The target is the alpha-D-phosphohexomutase C-terminal domain-containing protein from a Candidatus Bathyarchaeota archaeon.

Target sequence: MDPKLLSEGLEKIVGKNSTTDSTYGLRVSSEDSWVLVRESGTEPVLRVTAESKRPSVAGRIVKDTLALISRVLKGRT

Starting sequence of the 68-residue minibinder: MEIEYTLYQIEIELNEETGRAHISVIAYDDDGKERLEAKIGTFNLDDEEDIEKLKEIIEELEERLKKR

Folding the sequences together gives this model.
């Protein structure tokens, strides 16, 4: 998976003024929300966690992140 | 007693080989002690019906948690 395409997509999903940290997986954070995408070291599994103080925001971030991951996994023919 | 949830986490464990995703919602109060954990289920992200079902479930959970 191309981490640059993923980070650019996540930054658009989380919004302006987001901060990106790639120390353990890819975490994009804003003032009241964040999303973290990690790969499992032992299985072909991605873990996506979205957190927000507003539940509609967390749901939107997760939905958009899943669509992004699906496109990244499929989209480079 | 009503519990005010202030943090919502949605966790997804996606298998890259099969496209199957296990999805859970976790909510915490201000102290981080009380939580609601709900396993949403398993979805195939390549299946449009599963994606639509997931959207409906997330919307319903958000409404339920917002009212509490």

Nothing here is measured in a lab: the structures are computed, and each effect is judged by a prediction model's score for the interface.

## Leu14 and Glu62

The binder's Leu14 packs against target Leu46 and shares a backbone hydrogen bond with it. Its helical Glu62 touches target Pro55 and Ser56 and bonds to the Gly59 backbone. What happens with phenylalanine in place of Leu14 and methionine in place of Glu62?

Predicted binding is unchanged, so the starting design remains the reference, the best design so far, on which each mutant is built. Phe14 keeps leucine's contacts and also reaches target Leu73, while Met62 only grazes Pro55 and Gly59. A gain may offset a loss, or neither may matter much.

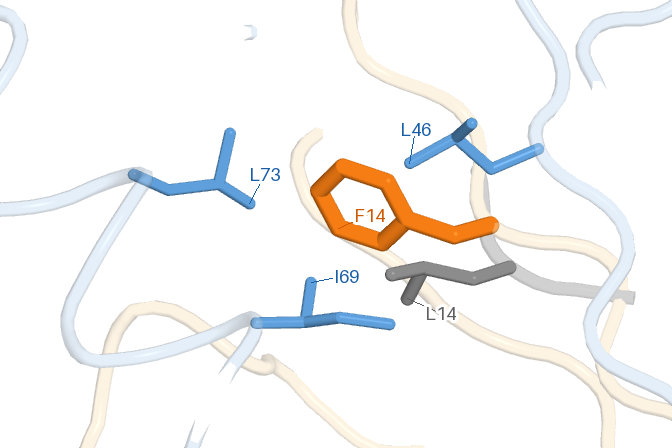
Phenylalanine in place of binder Leu14, near target Leu46, Ile69 and Leu73, with the old side chain gray, the new one orange and target residues blue. Throughout, dashed lines are the polar contacts of just the one model drawn; the text goes by what most predictions agree on, which may be fewer bonds.

## Amides at 14 and 62

How do the same binder positions, facing target Leu46 and Pro55, take glutamine in place of Leu14 and asparagine in place of Glu62?

Predicted binding is sharply reduced, and both mutations are dropped. The model cannot place this binder reliably, so there are no contacts to read. A polar amide may be a poor neighbor for target Leu46, but Asn62 could also be responsible.

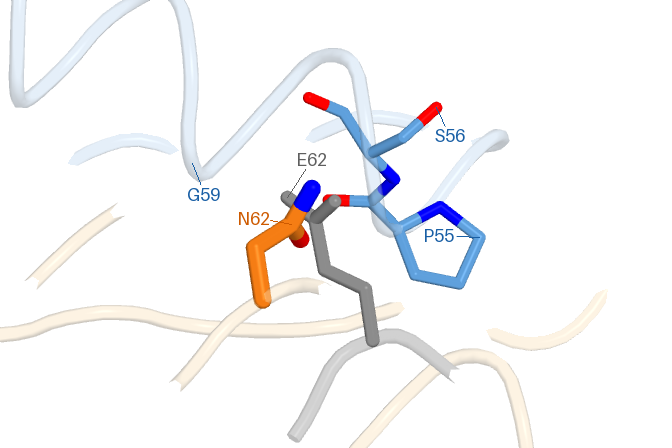
Asparagine in place of binder Glu62, with target Pro55, Ser56 and Gly59.

## Leu7

Early in the binder's first strand, Leu7 rests against target Glu51. Does asparagine in place of Leu7 make a difference?

The mutant is level with the reference and is not kept. Asn7 hydrogen-bonds to Glu51, while binder Glu11 loses touch with target Thr49. Beside a charged neighbor, a polar contact seems to serve about as well as a hydrophobic one.

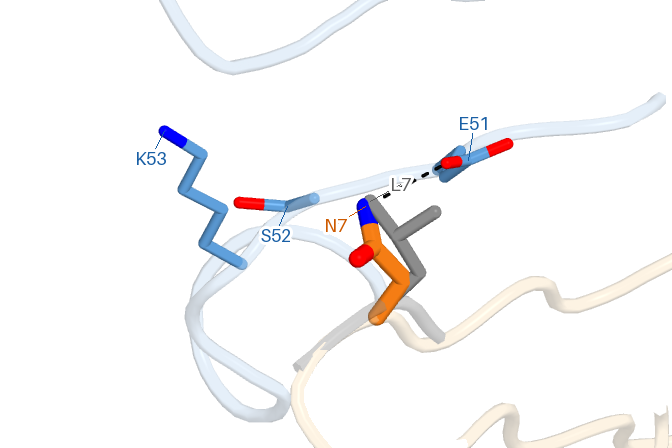
Asparagine in place of binder Leu7, with target Glu51, Ser52 and Lys53.

## Glu11 and Glu62

Binder Glu11 lies against target Thr49, and Glu62 meets target Pro55, Ser56 and Gly59. What follows from serine in place of Glu11 and threonine in place of Glu62?

Predicted binding is greatly improved, and this mutant becomes the reference. Ser11 packs against Thr49 and hydrogen-bonds both to it and to the backbone of target Val48. Thr62 touches Pro55. Elsewhere, binder Leu45 makes a backbone hydrogen bond with target Ser70, binder Asp46 reaches target Lys74, and binder Glu52 forms a salt bridge with target Lys63. Binder Ile12, Leu14 and Lys55 give up some packing.

Shorter, uncharged side chains may let the two proteins settle together better, though neither mutation can be credited alone.

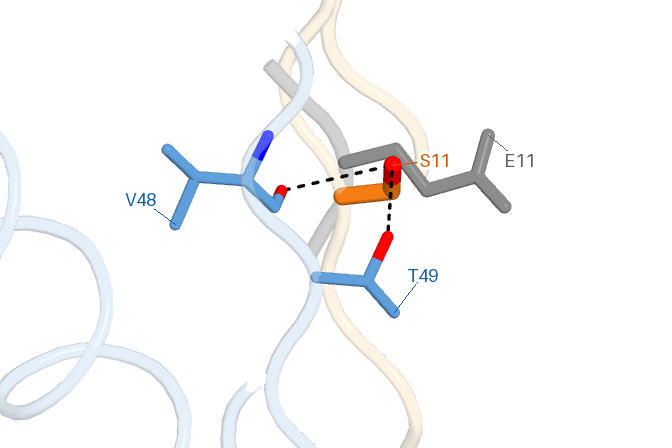
Serine in place of binder Glu11, with target Val48 and Thr49.

## Glu52

Glu52, on the binder's helix, now pairs with target Lys63. What does aspartate in place of Glu52 do?

Predicted binding is essentially unchanged, and glutamate stays. Aspartate has the same charge but is one carbon shorter, and it hardly reaches Lys63. The salt bridge therefore appears to contribute little.

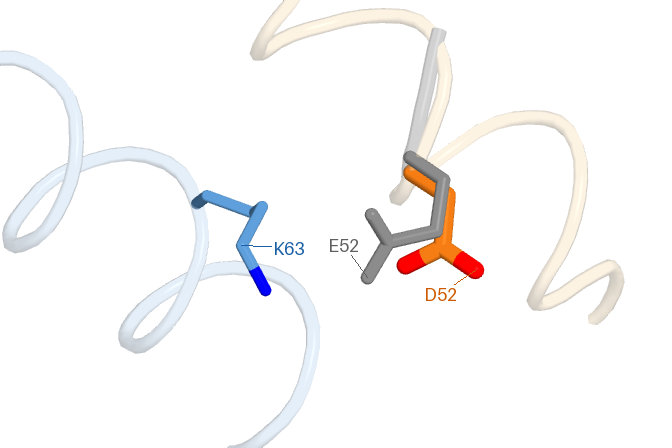
Aspartate in place of binder Glu52, with target Lys63.

## Ile10

Binder Ile10 shares a backbone hydrogen bond with target Ala50 and packs against Ala58 and Val62 of the target's helix. How does tryptophan in place of Ile10 fare?

It is inferior by the score, so isoleucine is retained. Trp10 keeps those contacts and adds target Gly59, and binder Ile12 and Leu14 gain packing. However, binder Ser11 loses its hold on target Val48 and Thr49. The bulky ring probably shifts the neighboring stretch of strand, at a cost the extra packing does not repay.

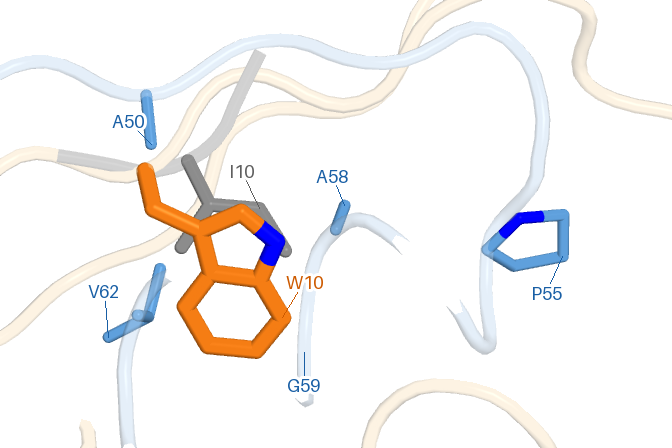
Tryptophan in place of binder Ile10, with target Ala50, Pro55, Ala58, Gly59 and Val62.

## Glu16 and Phe43

In one binder loop, Glu16 packs against target Pro44, bonds to its backbone, and lies near the like-charged target Glu39. In another, Phe43 brushes target Leu66. What comes of aspartate in place of Glu16 and glutamate in place of Phe43?

Predicted binding is heavily reduced, and the reference stands. Asp16 keeps only the backbone bond, and Glu43 finds no lasting partner on the target. Binder Ile12 gains target Val62, but the Ser11 bond to target Val48 and the Glu52 salt bridge disappear. A charge near hydrophobic Leu66 is a plausible cause, as is the lost packing on Pro44; this mutant cannot separate them.

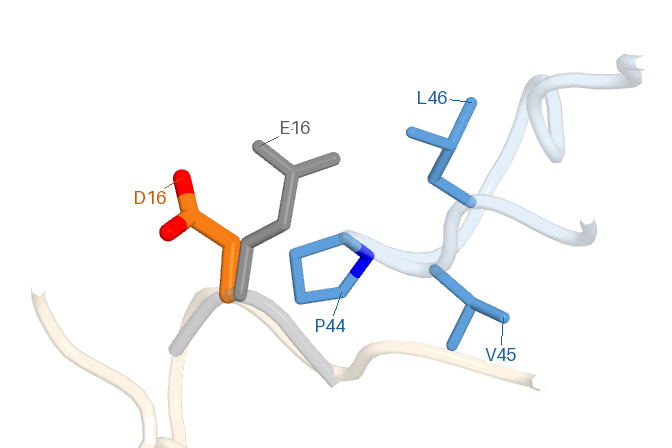
Aspartate in place of binder Glu16, with target Pro44, Val45 and Leu46.

## Tyr8

Binder Tyr8 pairs its backbone with target Ser52 and leans on target Pro55. What is the effect of tryptophan in place of Tyr8?

The score cannot tell the two apart, and tyrosine stays. Trp8 preserves both contacts and also touches target Arg54. Aromatic faces pack well against proline, and either ring can probably do that job.

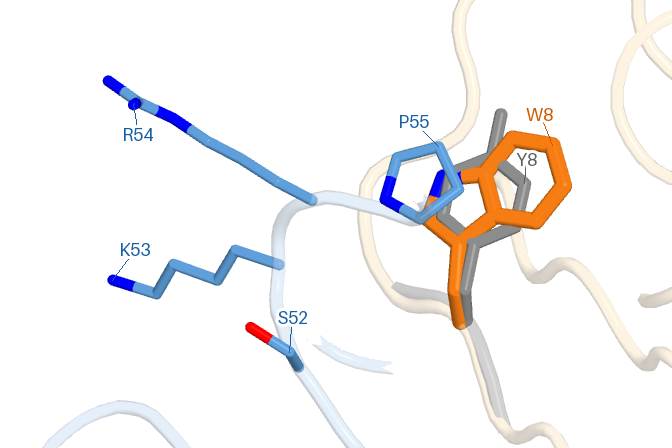
Tryptophan in place of binder Tyr8, with target Ser52, Lys53, Arg54 and Pro55.

## Glu17

The binder's loop residue Glu17 touches target Pro44. What about tyrosine in place of Glu17?

This leaves predicted binding unchanged and is not adopted. Tyr17 touches the same proline and gains no other partner, which suggests that the position is not very selective.

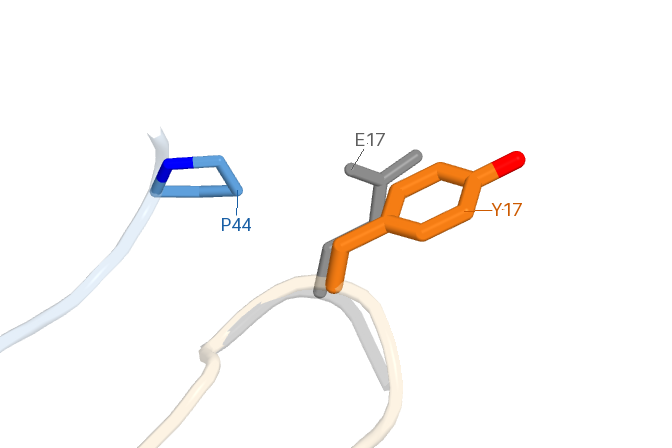
Tyrosine in place of binder Glu17, with target Pro44.

## Ile10 again

Binder Ile10 still sits against target Ala58 and Val62, with its backbone bonded to Ala50. How does tyrosine in place of Ile10 compare?

Predicted binding is reduced, and the mutation is discarded. Like tryptophan, Tyr10 keeps the old contacts and adds target Gly59, while binder Ser11 again parts from target Val48 and Thr49. Extra packing by binder Tyr8 and Ile12 does not compensate. The repeated pattern suggests that this space suits a compact side chain better than a large ring.

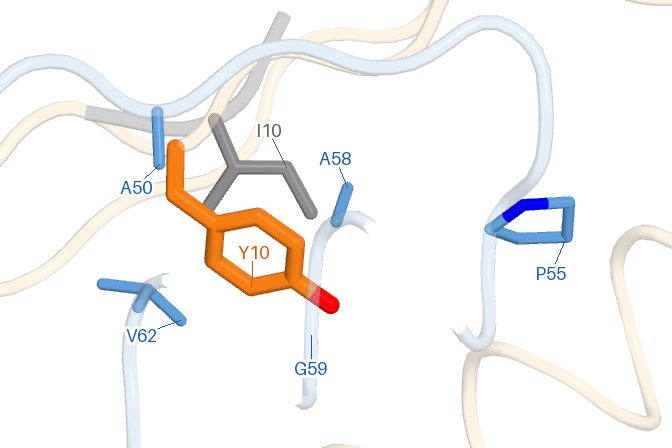
Tyrosine in place of binder Ile10, with target Ala50, Pro55, Ala58, Gly59 and Val62.

## Asp46

Asp46, in a binder loop, lies against target Lys74. Does glutamate in place of Asp46 change anything?

The mutant ties with the reference, which keeps aspartate. Glu46 still packs against Lys74 and adds a hydrogen bond involving the backbone. Such a bond, probably exposed to competing water, may be worth little.

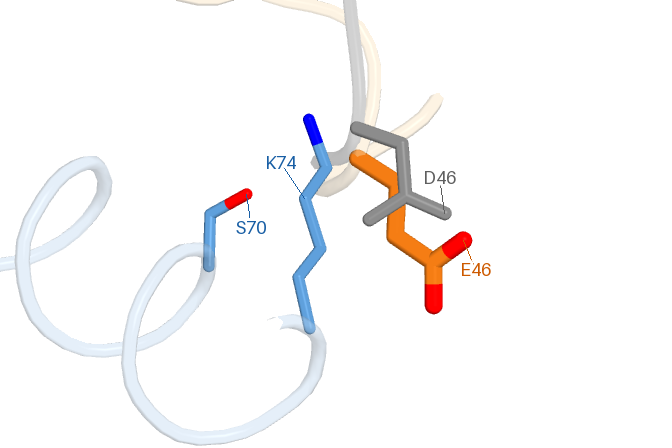
Glutamate in place of binder Asp46, with target Ser70 and Lys74.

## Glu13

On the binder's strand, Glu13 packs against target Val45 and makes a salt bridge with target Arg47. What results from valine in place of Glu13?

Predicted binding holds steady, and the mutation is not carried forward. Val13 simply packs against Arg47. Either this salt bridge is minor, or valine's packing and its preference for strands make up for it.

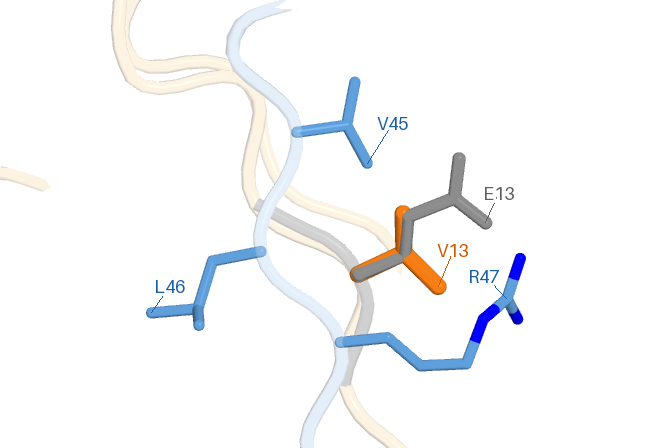
Valine in place of binder Glu13, with target Val45, Leu46 and Arg47.

## Tyr8 again

Binder Tyr8 contacts target Pro55 and the Ser52 backbone. What happens with leucine in place of Tyr8?

The mutant is far inferior by the score and is set aside. No dependable bound structure emerges, so the reason can only be inferred. Since tryptophan is tolerated and leucine is not, hydrophobicity alone seems insufficient; Pro55 may need a broad, flat ring against it.

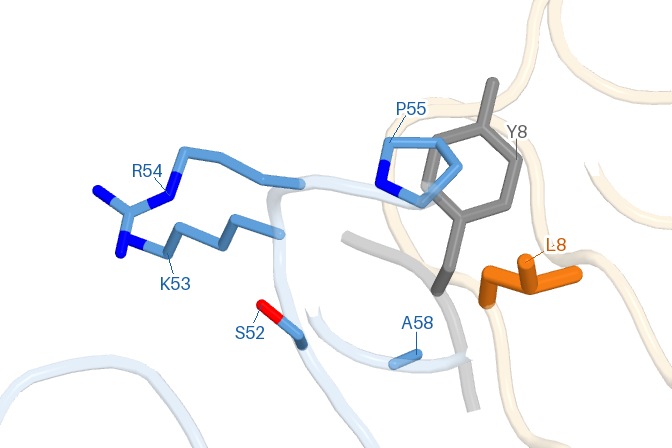
Leucine in place of binder Tyr8, with target Ser52, Lys53, Arg54, Pro55 and Ala58.

## Leu7 and Tyr8

In the current reference, binder Leu7 rests along target Glu51, Ser52 and Lys53, while Tyr8 meets Ser52 and Pro55. How does aspartate in place of Leu7 combine with tryptophan in place of Tyr8?

Predicted binding is about the same, and neither mutation is kept. Asp7 forms a salt bridge with Lys53 but also approaches the negative Glu51, so attraction and repulsion may cancel. Trp8 adds target Arg54, as it does alone.

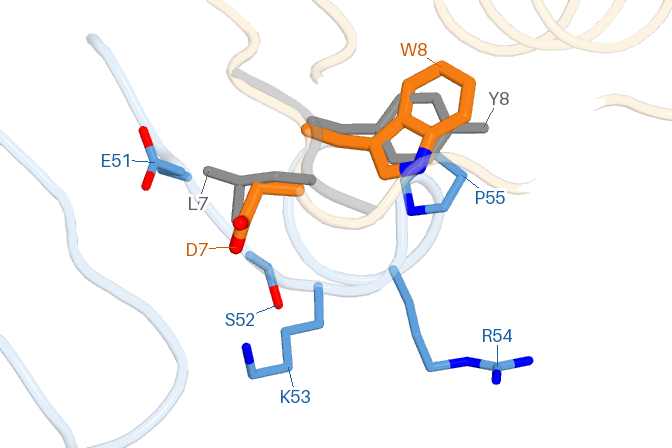
Aspartate in place of binder Leu7 and tryptophan in place of Tyr8, with target Glu51, Ser52, Lys53, Arg54 and Pro55.

## Asn15

At the end of the binder's strand, Asn15 skims target Pro44 and Val45. Does lysine in place of Asn15 matter?

By the score it does not, and asparagine remains. Lys15 touches the same residues just as lightly, so its added length and charge apparently find no use.

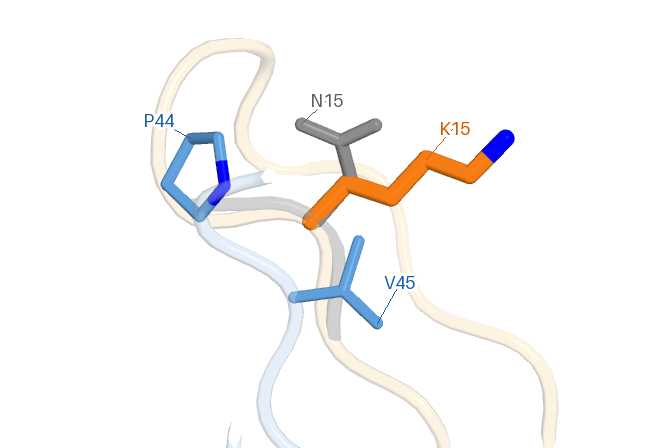
Lysine in place of binder Asn15, with target Pro44 and Val45.

## Leu54

From the binder's helix, Leu54 packs against target Leu66. What does alanine in place of Leu54 bring?

Predicted binding is improved, and this mutant becomes the reference. Ala54 itself scarcely touches Leu66, but binder Ile51 now packs there, while binder Lys55 meets target Lys63 and binder Ile58 meets target Val62. Removing bulk probably lets the two helices fit more closely. Binder Ser11 loses its bond to the target Val48 backbone, so that bond appears dispensable.

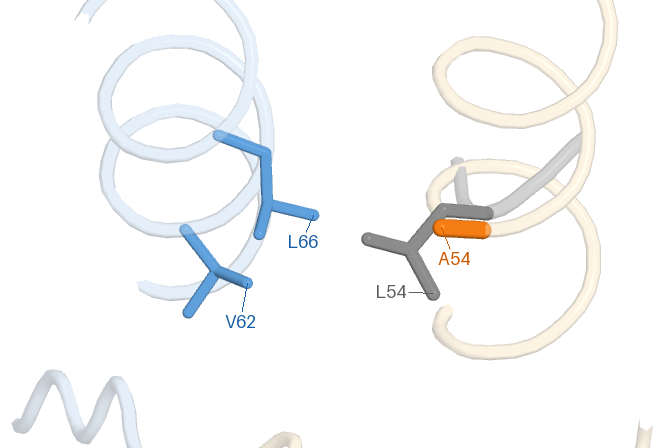
Alanine in place of binder Leu54, with target Val62 and Leu66.

## Tyr8 and Lys55

Binder Tyr8 holds target Ser52 and Pro55, and binder Lys55 lies along target Lys63. What follows from histidine in place of Tyr8 and arginine in place of Lys55?

Predicted binding is much reduced, and both mutations are rejected. The new residues keep the old contacts, and binder Glu59 gains a salt bridge with Lys63. However, binder Leu7 leaves target Lys53, binder Phe43 leaves target Leu66, and binder Ile51 leaves target Ala67. These shifts do not clearly explain so large a drop. A smaller, more polar ring at position 8 would fit the earlier results, but Arg55 may contribute.

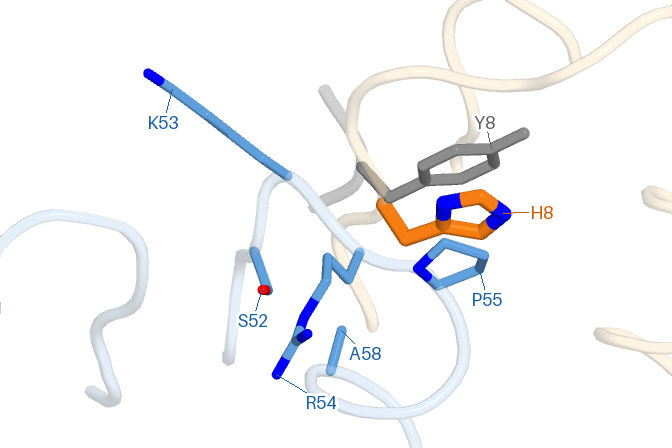
Histidine in place of binder Tyr8, with target Ser52, Lys53, Arg54, Pro55 and Ala58.

## What the predictions favor

The best design has serine in place of Glu11, alanine in place of Leu54 and threonine in place of Glu62. It is far superior to the start by the score, and its interface is predicted with confidence.

Final sequence: MEIEYTLYQISIELNEETGRAHISVIAYDDDGKERLEAKIGTFNLDDEEDIEKAKEIIEELTERLKKR

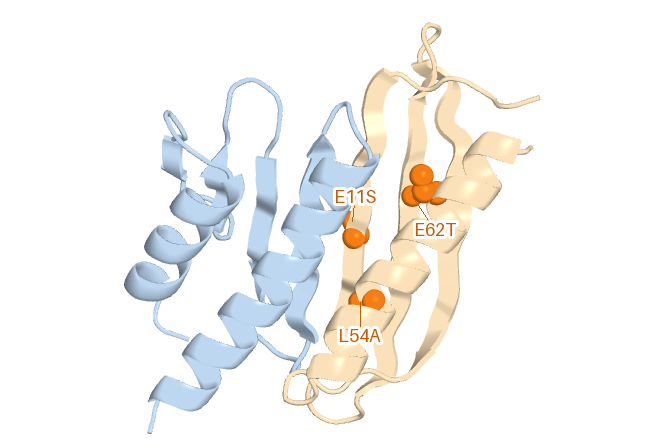
The whole final complex, with the target pale blue, the binder pale orange and the side chains that differ from the start as orange spheres.

The predictions favor a binder strand running along the target's strand, with backbone hydrogen bonds from binder positions 8, 10, 12, 14 and 16 to target Ser52, Ala50, Val48, Leu46 and Pro44. Position 8 does best with tyrosine or tryptophan against target Pro55, and position 10 with compact isoleucine against target Ala58 and Val62. Binder Ile12, Phe43, Leu45, Ile51 and Ile58 cover the hydrophobic surface around target Val62 and Leu66, with a small alanine at 54 apparently leaving them room. Serine at 11 and threonine at 62 are favored as a pair.

Binder positions 7, 13, 15, 17, 46 and 52 tolerate the substitutions tried, and individual salt bridges seem to count for little. The predictions argue against leucine at 8 and large rings at 10. They also disfavor Gln14 with Asn62, Asp16 with Glu43, and His8 with Arg55, although the responsible member of each pair is unknown.